Reading a nanobody interface through its substitutions

The target is a DUF507 domain-containing protein from Bradymonadaceae, possibly a single domain of it: MRLYKGQVPVVAAEITRSLIASGDLEVEDANIVEVERDIESVLNEYIRLDRELNSEAREIQSDQGGGFGRIKTRLAKQKGVEDLKDDPVGFIIAQLIDIFFHSNFVEEVYADDREMRTKLKPMLEKYMKVQEQLDSEVRDKIKNLTEGSRDWDVEYQKAMERIKRTKNLE

The starting binder is a nanobody (VHH): EVKLVESGGGLVQPGGSLRLSCAASGSDEIFIFMGWYRQTPGKQRDLVADIFDNGGTIYGDSVKGRFTISRDNTKNTVYLQMNSLKPEDTAVYYCYGLLAFSGPYWGQGTQVTVSS

Structure prediction before any mutation:
């Protein structure tokens, strides 16, 4: 699962307006934009943290060998962000719930943690599962190439970049 | 190219009514929500009303009971019925719409003036 920086404003707007419409958040009209910014900051911080963990895990793998996933799990545990790797949607939801209770722009939170997670999960998964959909679409277009071949790697990357550009996914 | 085009603004006396329309073009996708913001000079844009693809609505506190938002998905159009208009409703009204994967869109705005 992956969150793209270009999606951040759309995800923040959808979450904010959906939770206000459902009556789960109380936000003054003039502060709705500020709540959207609070959500954007959570999403951008997730993207930054995930990028840093990937970078550090790649360096360790290059120096010592081993599985990237195991190294990333160890690093995430050392940094106290274990769920970022194992349950990225759950990690983001925990941060969102926290910011709703601490934001100066949220008047009241009426949903409990369970209700929030039930509502937030499908909204986040809609955007964070798009990479799996794109991968399937690209594989279908290049299915006549042998996976793992040099030609497959080149054509996969080209097709993926084209589709992402068409969908505004940087 | 996605475009939002407002219409229906103008000058009206206090207690009068206006109906704003906003037509969307350039996409076959259904907007997650469409709605209206308004802005007076020197102030932030304030939410007036939103309507979701499932019919859910949000209204700003100052317009509840006086304004009604509706949408026609077959025409990609949202409407704002403004009744019992007051001088404080004077503003530029902006249409707003959110599409998944292509982002938020704003209209150019239409002036509403409530004056005797």

The site is largely helical, and numbering runs sequentially along each chain, with no antibody scheme. At the outset, target R17 forms a salt bridge with binder D50 and a hydrogen bond with binder Y37, while the binder's F33, F52 and I58 gather around it. Along the same helix, binder I32 meets target E14, and binder L98 covers target V10, A13 and E14. The binder's A100 and F101 reach another helical stretch around target Y127.

Structures and outcomes alike are computed, not measured, with each substitution's effect inferred from how a model rates the predicted interface. Every candidate is built on and compared with the best design so far, called the baseline.

Candidate 1. What happens when D53N turns an acid in CDR2 into an amide? Prediction: computed binding goes down. Binder D53 has no stable contact with the target, yet the variant cannot be placed reliably. The contacts do not explain this loss, and the starting design remains the baseline.

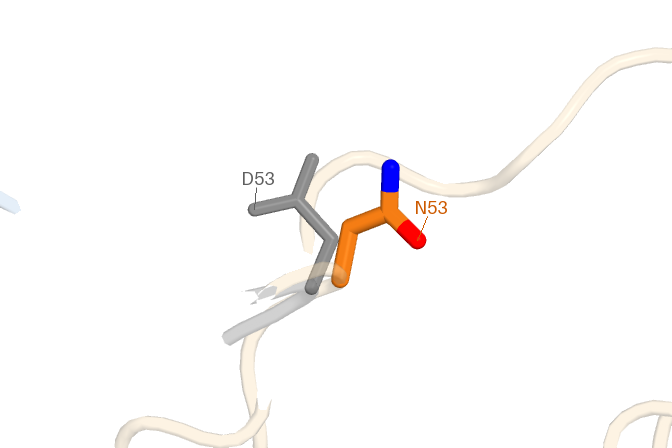
D53N, with the old side chain gray and the new one orange; target residues, blue in these close-ups, are too distant to be drawn here. Only one of the repeated predictions is pictured each time, with dashes for its possible hydrogen bonds; the description keeps to bonds found in a majority of the models.

Candidate 2. How does P104Q, in CDR3, affect the design? Prediction: computed binding is essentially unchanged. Proline grazes target V10, whereas glutamine grazes target P9, and binder F101 stops resting against target Y127. One marginal contact replaces another at position 104, and the substitution is not kept.

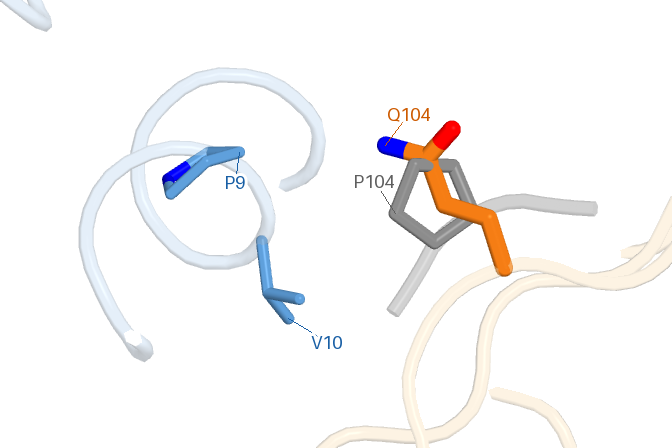
P104Q beside target P9 and V10.

Candidate 3. What follows from pairing L98V with F101M in CDR3? Prediction: the pair is expected to weaken binding. In the baseline, L98 lies against target V10, A13 and E14, and F101 against target Y127 and V130. The variant has no dependable placement. Valine's shorter reach or the loss of the aromatic ring could be responsible, but the two cannot be separated here.

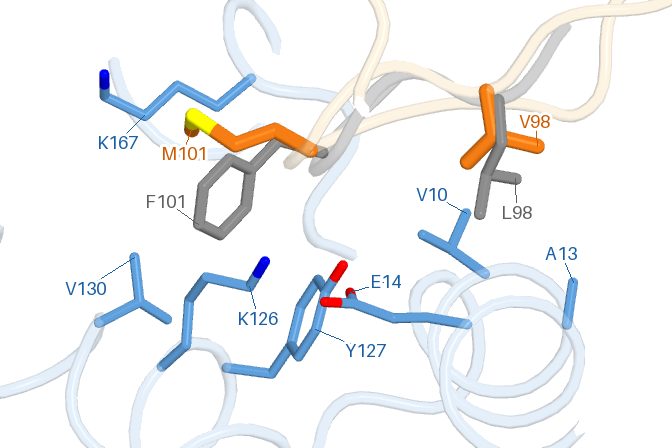
L98V and F101M laid onto the earlier pose, with target V10, A13, E14, Y127 and V130.

Candidate 4. And if CDR3 takes L98K and S102L together? Prediction: modelled affinity decreases. Binder S102 only brushes target N168, while L98 covers a partly nonpolar patch, and with both replaced the binding geometry is uncertain. Lysine might seem a partner for target E14, but its charge may be costly beside V10 and A13. The new leucine could also contribute.

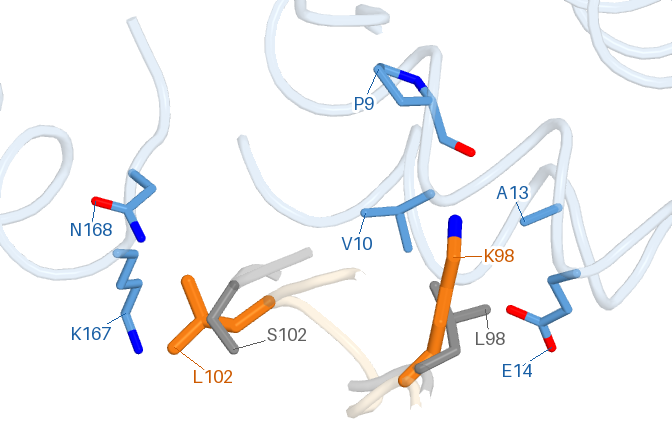
L98K and S102L laid onto the earlier pose, near target V10, A13, E14 and N168.

Candidate 5. What does F33P do in CDR1? Prediction: it brings a computed loss of binding. The phenylalanine ring leans on target R17, whereas the proline variant finds no convincing position. Proline removes a flat surface suited to arginine and also constrains the backbone, so either packing or loop shape may suffer.

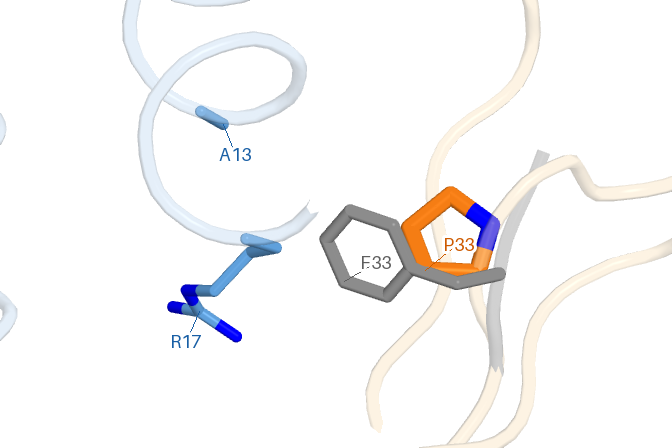
F33P laid onto the earlier pose, with target A13 and R17.

Candidate 6. How do I58V in CDR2 and G103A in CDR3 fare together? Prediction: they are predicted to weaken binding. I58 sits against target R17, I20 and A21, and G103 just reaches target V10. The variant's contacts cannot be assigned with confidence. Valine may leave a gap, or alanine may restrict a loop that needs glycine's freedom, but neither is tested alone.

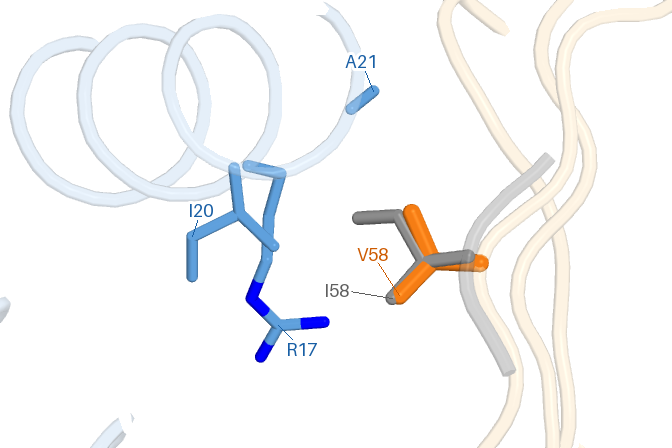
I58V beside target R17, I20 and A21.

Candidate 7. What comes of combining D50Q in CDR2 with Y96W in CDR3? Prediction: computed binding drops. D50 pairs its negative charge with target R17, and Y96 lightly touches target A13 and R17. No reliable complex emerges for the variant. Losing the salt bridge is a plausible cause, since glutamine is neutral, although tryptophan's bulk may matter too.

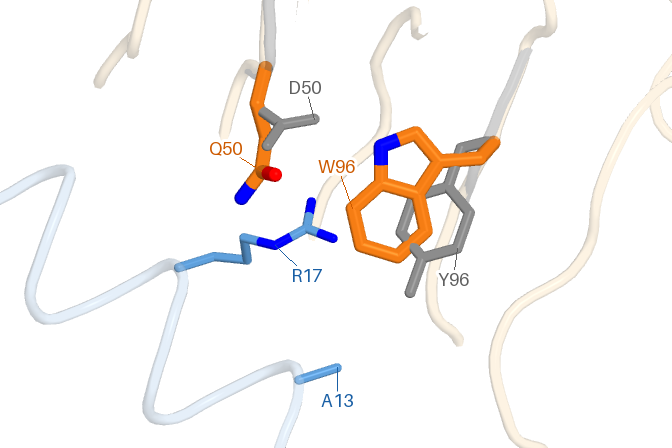
D50Q and Y96W laid onto the earlier pose, with target A13 and R17.

Candidate 8. What about L98I alone, which exchanges one isomer for another in CDR3? Prediction: modelled affinity decreases. Leucine's fit against target V10, A13 and E14 gives way to an uncertain placement. Isoleucine is similarly hydrophobic but branches closer to the backbone, which suggests that shape matters at this position. The baseline is still the starting design.

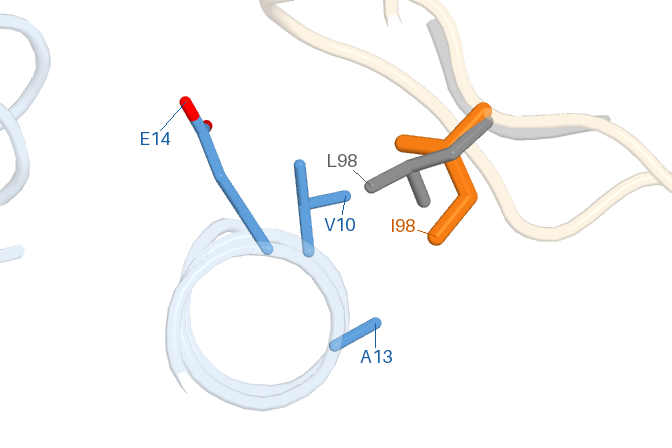
L98I laid onto the earlier pose, with target V10, A13 and E14.

Candidate 9. What happens when F52Q replaces a CDR2 ring with an amide? Prediction: computed binding goes up sharply. Phenylalanine lies across target R17, S18 and A21, whereas glutamine makes a hydrogen bond to S18. Binder F33 now also covers target S18 and A21, and binder Y96 settles against target R17. The amide seems to give the serine a polar partner while leaving room for neighbouring rings to close in. F52Q enters the baseline.

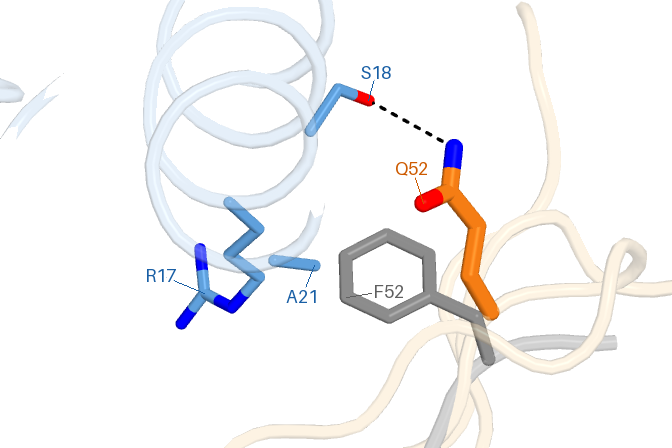
F52Q beside target R17, S18 and A21.

Candidate 10. How does this baseline respond to L98W in CDR3? Prediction: there is a large computed loss. The nanobody adopts a different pose, with tryptophan against target Q95, D98, I99 and H102 instead of leucine's V10, A13 and E14. The double ring is probably too big for the original patch, and its new contacts do not make up the difference.

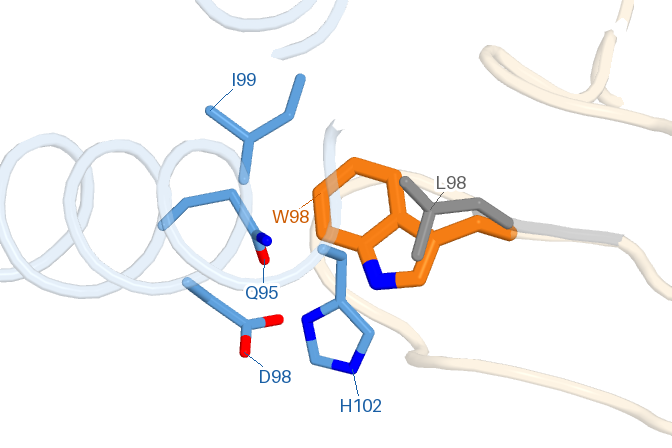
L98W with target Q95, D98, I99 and H102, the old binder laid onto the new pose.

Candidate 11. What is the effect of G103R, also in CDR3? Prediction: modelled affinity falls steeply. Glycine makes only glancing contact with target V10, and the arginine variant has no well-defined place on the target. Together with the pair containing G103A, this suggests that the position needs smallness or backbone flexibility, however little it touches.

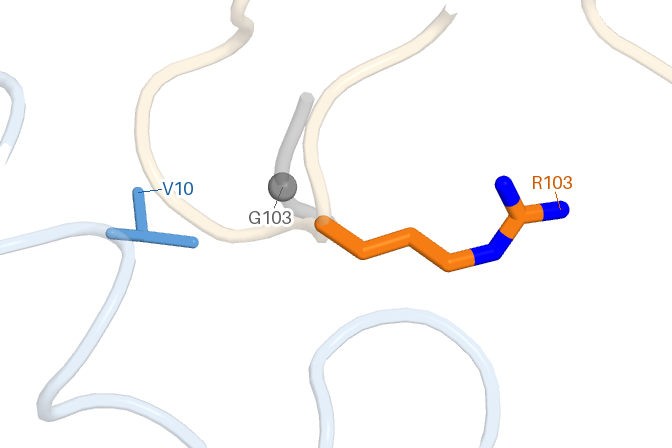
G103R laid onto the earlier pose, with target V10.

Candidate 12. How do D50Q in CDR2 and Y96W in CDR3 behave now that Q52 is present? Prediction: they are again expected to weaken binding. Both original residues engage target R17, D50 by charge and Y96 by packing. The variant sits differently, with Q50 hydrogen-bonded to target N104 and W96 against target H102. The pair appears to disrupt the cluster around R17, though neither substitution can be singled out.

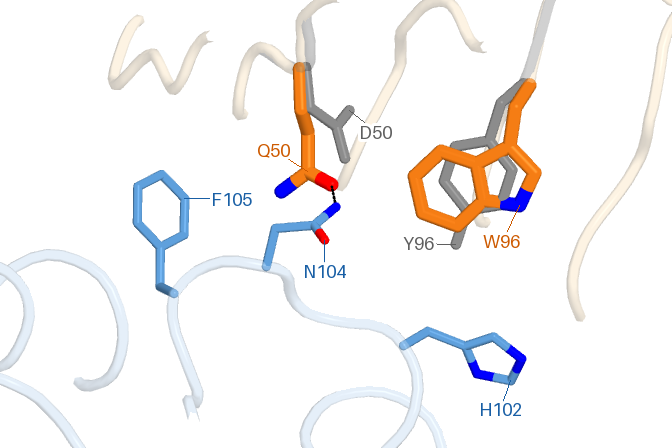
D50Q and Y96W with target H102, N104 and F105, the old binder laid onto the new pose.

Candidate 13. What if P104Y puts an aromatic side chain late in CDR3? Prediction: computed binding goes down. Tyrosine presses on target A13, where proline only skims target V10. However, binder L98 loses its own hold on A13, and binder F33 and Y96 lose their packing with target A21 and R17, respectively. The bulky ring seems to gain its contact at the expense of others.

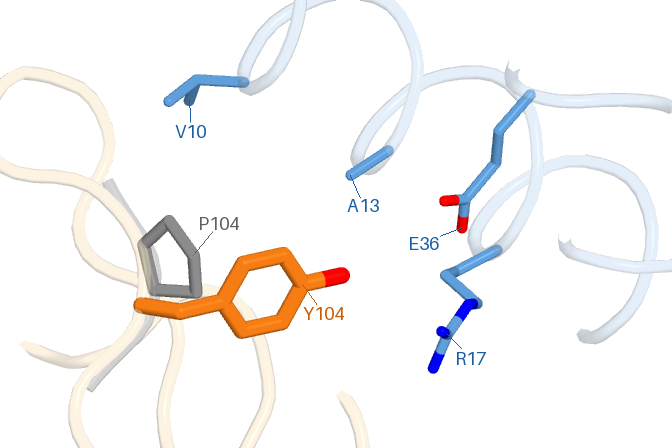
P104Y among target V10, A13, R17 and E36.

Candidate 14. Where do E29D in CDR1 and P104Q in CDR3 lead? Prediction: together they are expected to strengthen binding. Binder position 29 has no persistent target contact with either acid. Q104 trades proline's light touch on target V10 for packing against A13, and binder S102 gains a backbone hydrogen bond to target N168, although binder A100 eases away from target Y127. Flexible glutamine may fit where tyrosine crowds. Still, P104Q alone makes no clear difference in the starting design, so the gain may depend on E29D or on the presence of Q52. Both substitutions are carried forward.

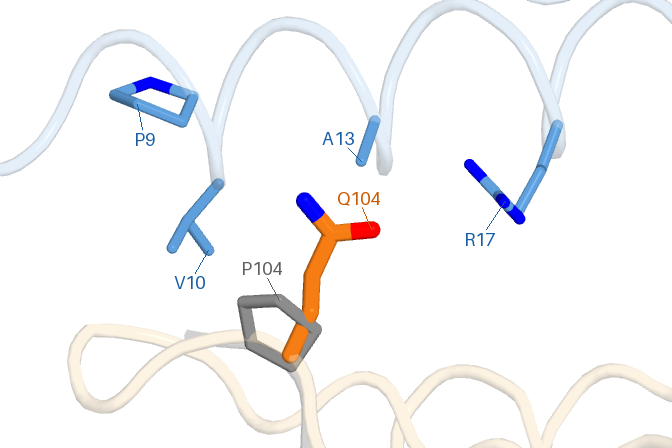
P104Q with target P9, V10, A13 and R17.

Candidate 15. What does A100W do in the middle of CDR3? Prediction: modelled affinity decreases. Alanine is only loosely in touch with target V10, K126 and Y127, while tryptophan spreads over K126, Y127 and Q133. Meanwhile binder F101 loses its packing with target K126, and both F101 and S102 lose backbone hydrogen bonds to target N168. The added bulk probably displaces the adjoining stretch of loop.

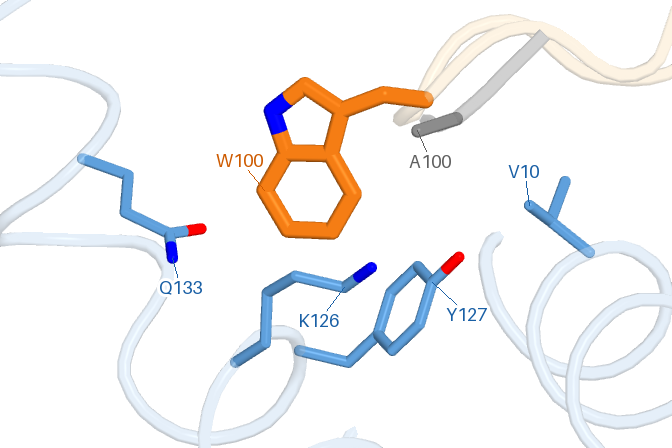
A100W beside target V10, K126, Y127 and Q133.

Candidate 16. How about I32W, in CDR1? Prediction: it is expected to weaken binding greatly. Binder I32 rests against target E14, but the tryptophan variant cannot be positioned with any assurance. A space that suits isoleucine may be too tight for an indole ring.

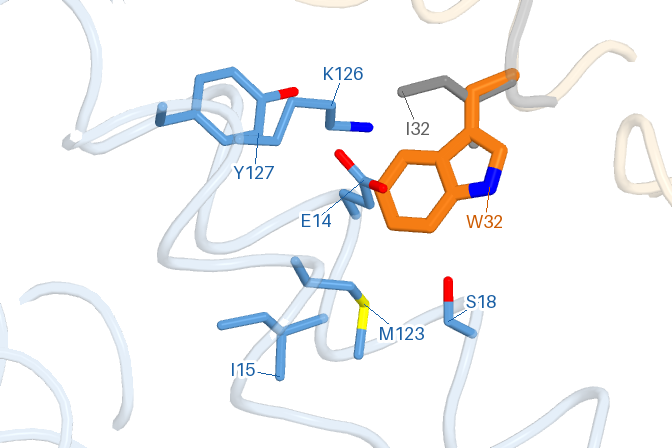
I32W laid onto the earlier pose, with target E14, I15, S18, M123, K126 and Y127.

Candidate 17. What happens when A100E adds an acid to CDR3? Prediction: computed binding goes up. In place of alanine's faint contacts, glutamate lies along target K126 and forms a salt bridge with it. Binder F101 gains a backbone hydrogen bond to target Y127, and binder S102 bonds to the backbone of target T166, though binder L98 gives up its packing with target V10. Unlike tryptophan, glutamate complements the lysine's charge and seems slim enough to leave the loop well seated. A100E joins the baseline.

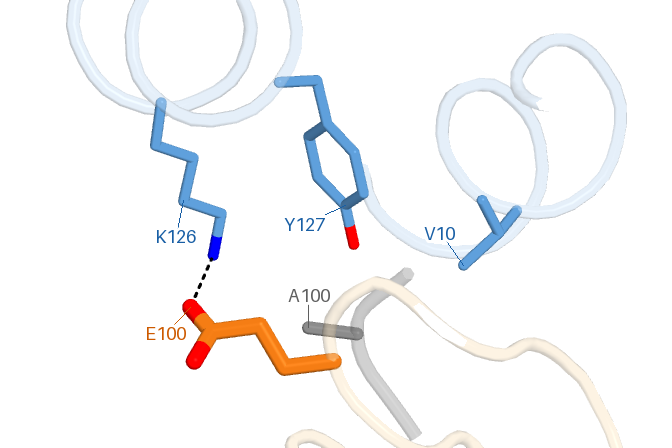
A100E beside target V10, K126 and Y127.

Candidate 18. What results from Q52R in CDR2 together with L98Q in CDR3? Prediction: the computed loss is large. R52 exchanges the hydrogen bond to target S18 for a salt bridge with target E14, but also approaches the like charge of target K126. Q98 meets target P9 and V10 instead of A13 and E14. The binder shifts, moving its I32 from target E14 to V10 and its F33 from target S18 and A21 to A13 and E14. Either substitution could drive this slide along the helix, and neither is kept.

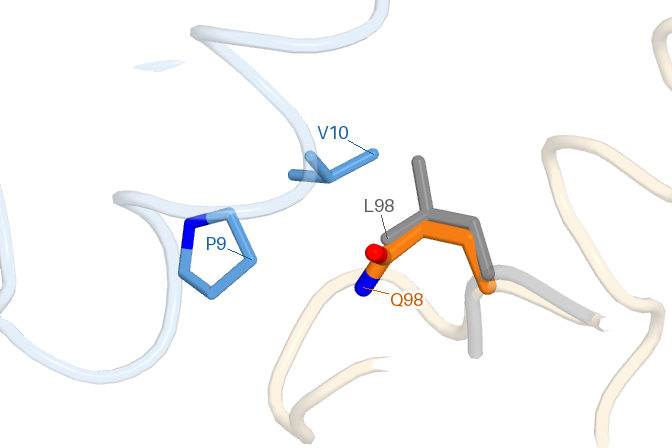
L98Q with target P9 and V10, the old binder laid onto the new pose.

The best design overall is candidate 17, which carries E29D, F52Q, A100E and P104Q. Its interface is modelled with confidence, and its predicted binding is far stronger than at the start. Its sequence is: EVKLVESGGGLVQPGGSLRLSCAASGSDDIFIFMGWYRQTPGKQRDLVADIQDNGGTIYGDSVKGRFTISRDNTKNTVYLQMNSLKPEDTAVYYCYGLLEFSGQYWGQGTQVTVSS

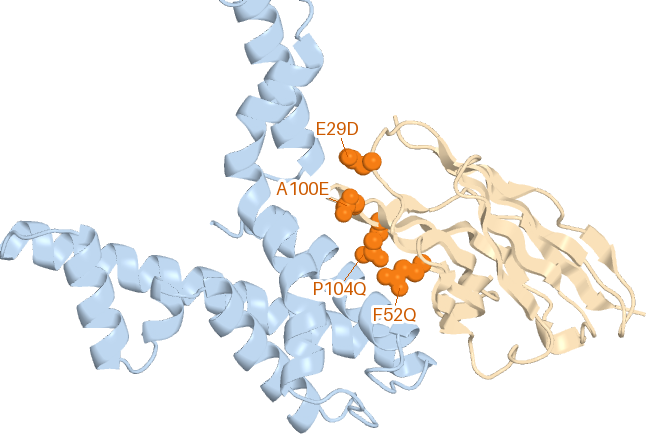
The whole final complex, with the target pale blue, the binder pale orange and the side chains that differ from the start as orange spheres.

What, then, does this target want from a binder? The predictions favor enclosing target R17 with an acid at binder position 50, hydrogen-bonding tyrosines at 37 and 96, and nonpolar surfaces from F33 and I58. Along that helix they favor glutamine at 52 for target S18, the largest predicted gain from a single substitution, with isoleucine at 32 and leucine at 98 covering the area around target E14.

In CDR3, they favor glutamate at 100 opposite target K126, in a loop that keeps aromatic F101 against target Y127 and V130 and retains hydrogen bonds to target T166 and N168. Glutamine at 104 fits against target A13, although its predicted benefit appears only alongside E29D with Q52 present.

The predictions argue against tryptophan at binder positions 32, 98 and 100, tyrosine at 104, arginine at 103 and proline at 33. They also favor leaving D53 alone and avoiding even isoleucine at 98. A new contact seems most useful here when it preserves the pose and most of the contacts around it.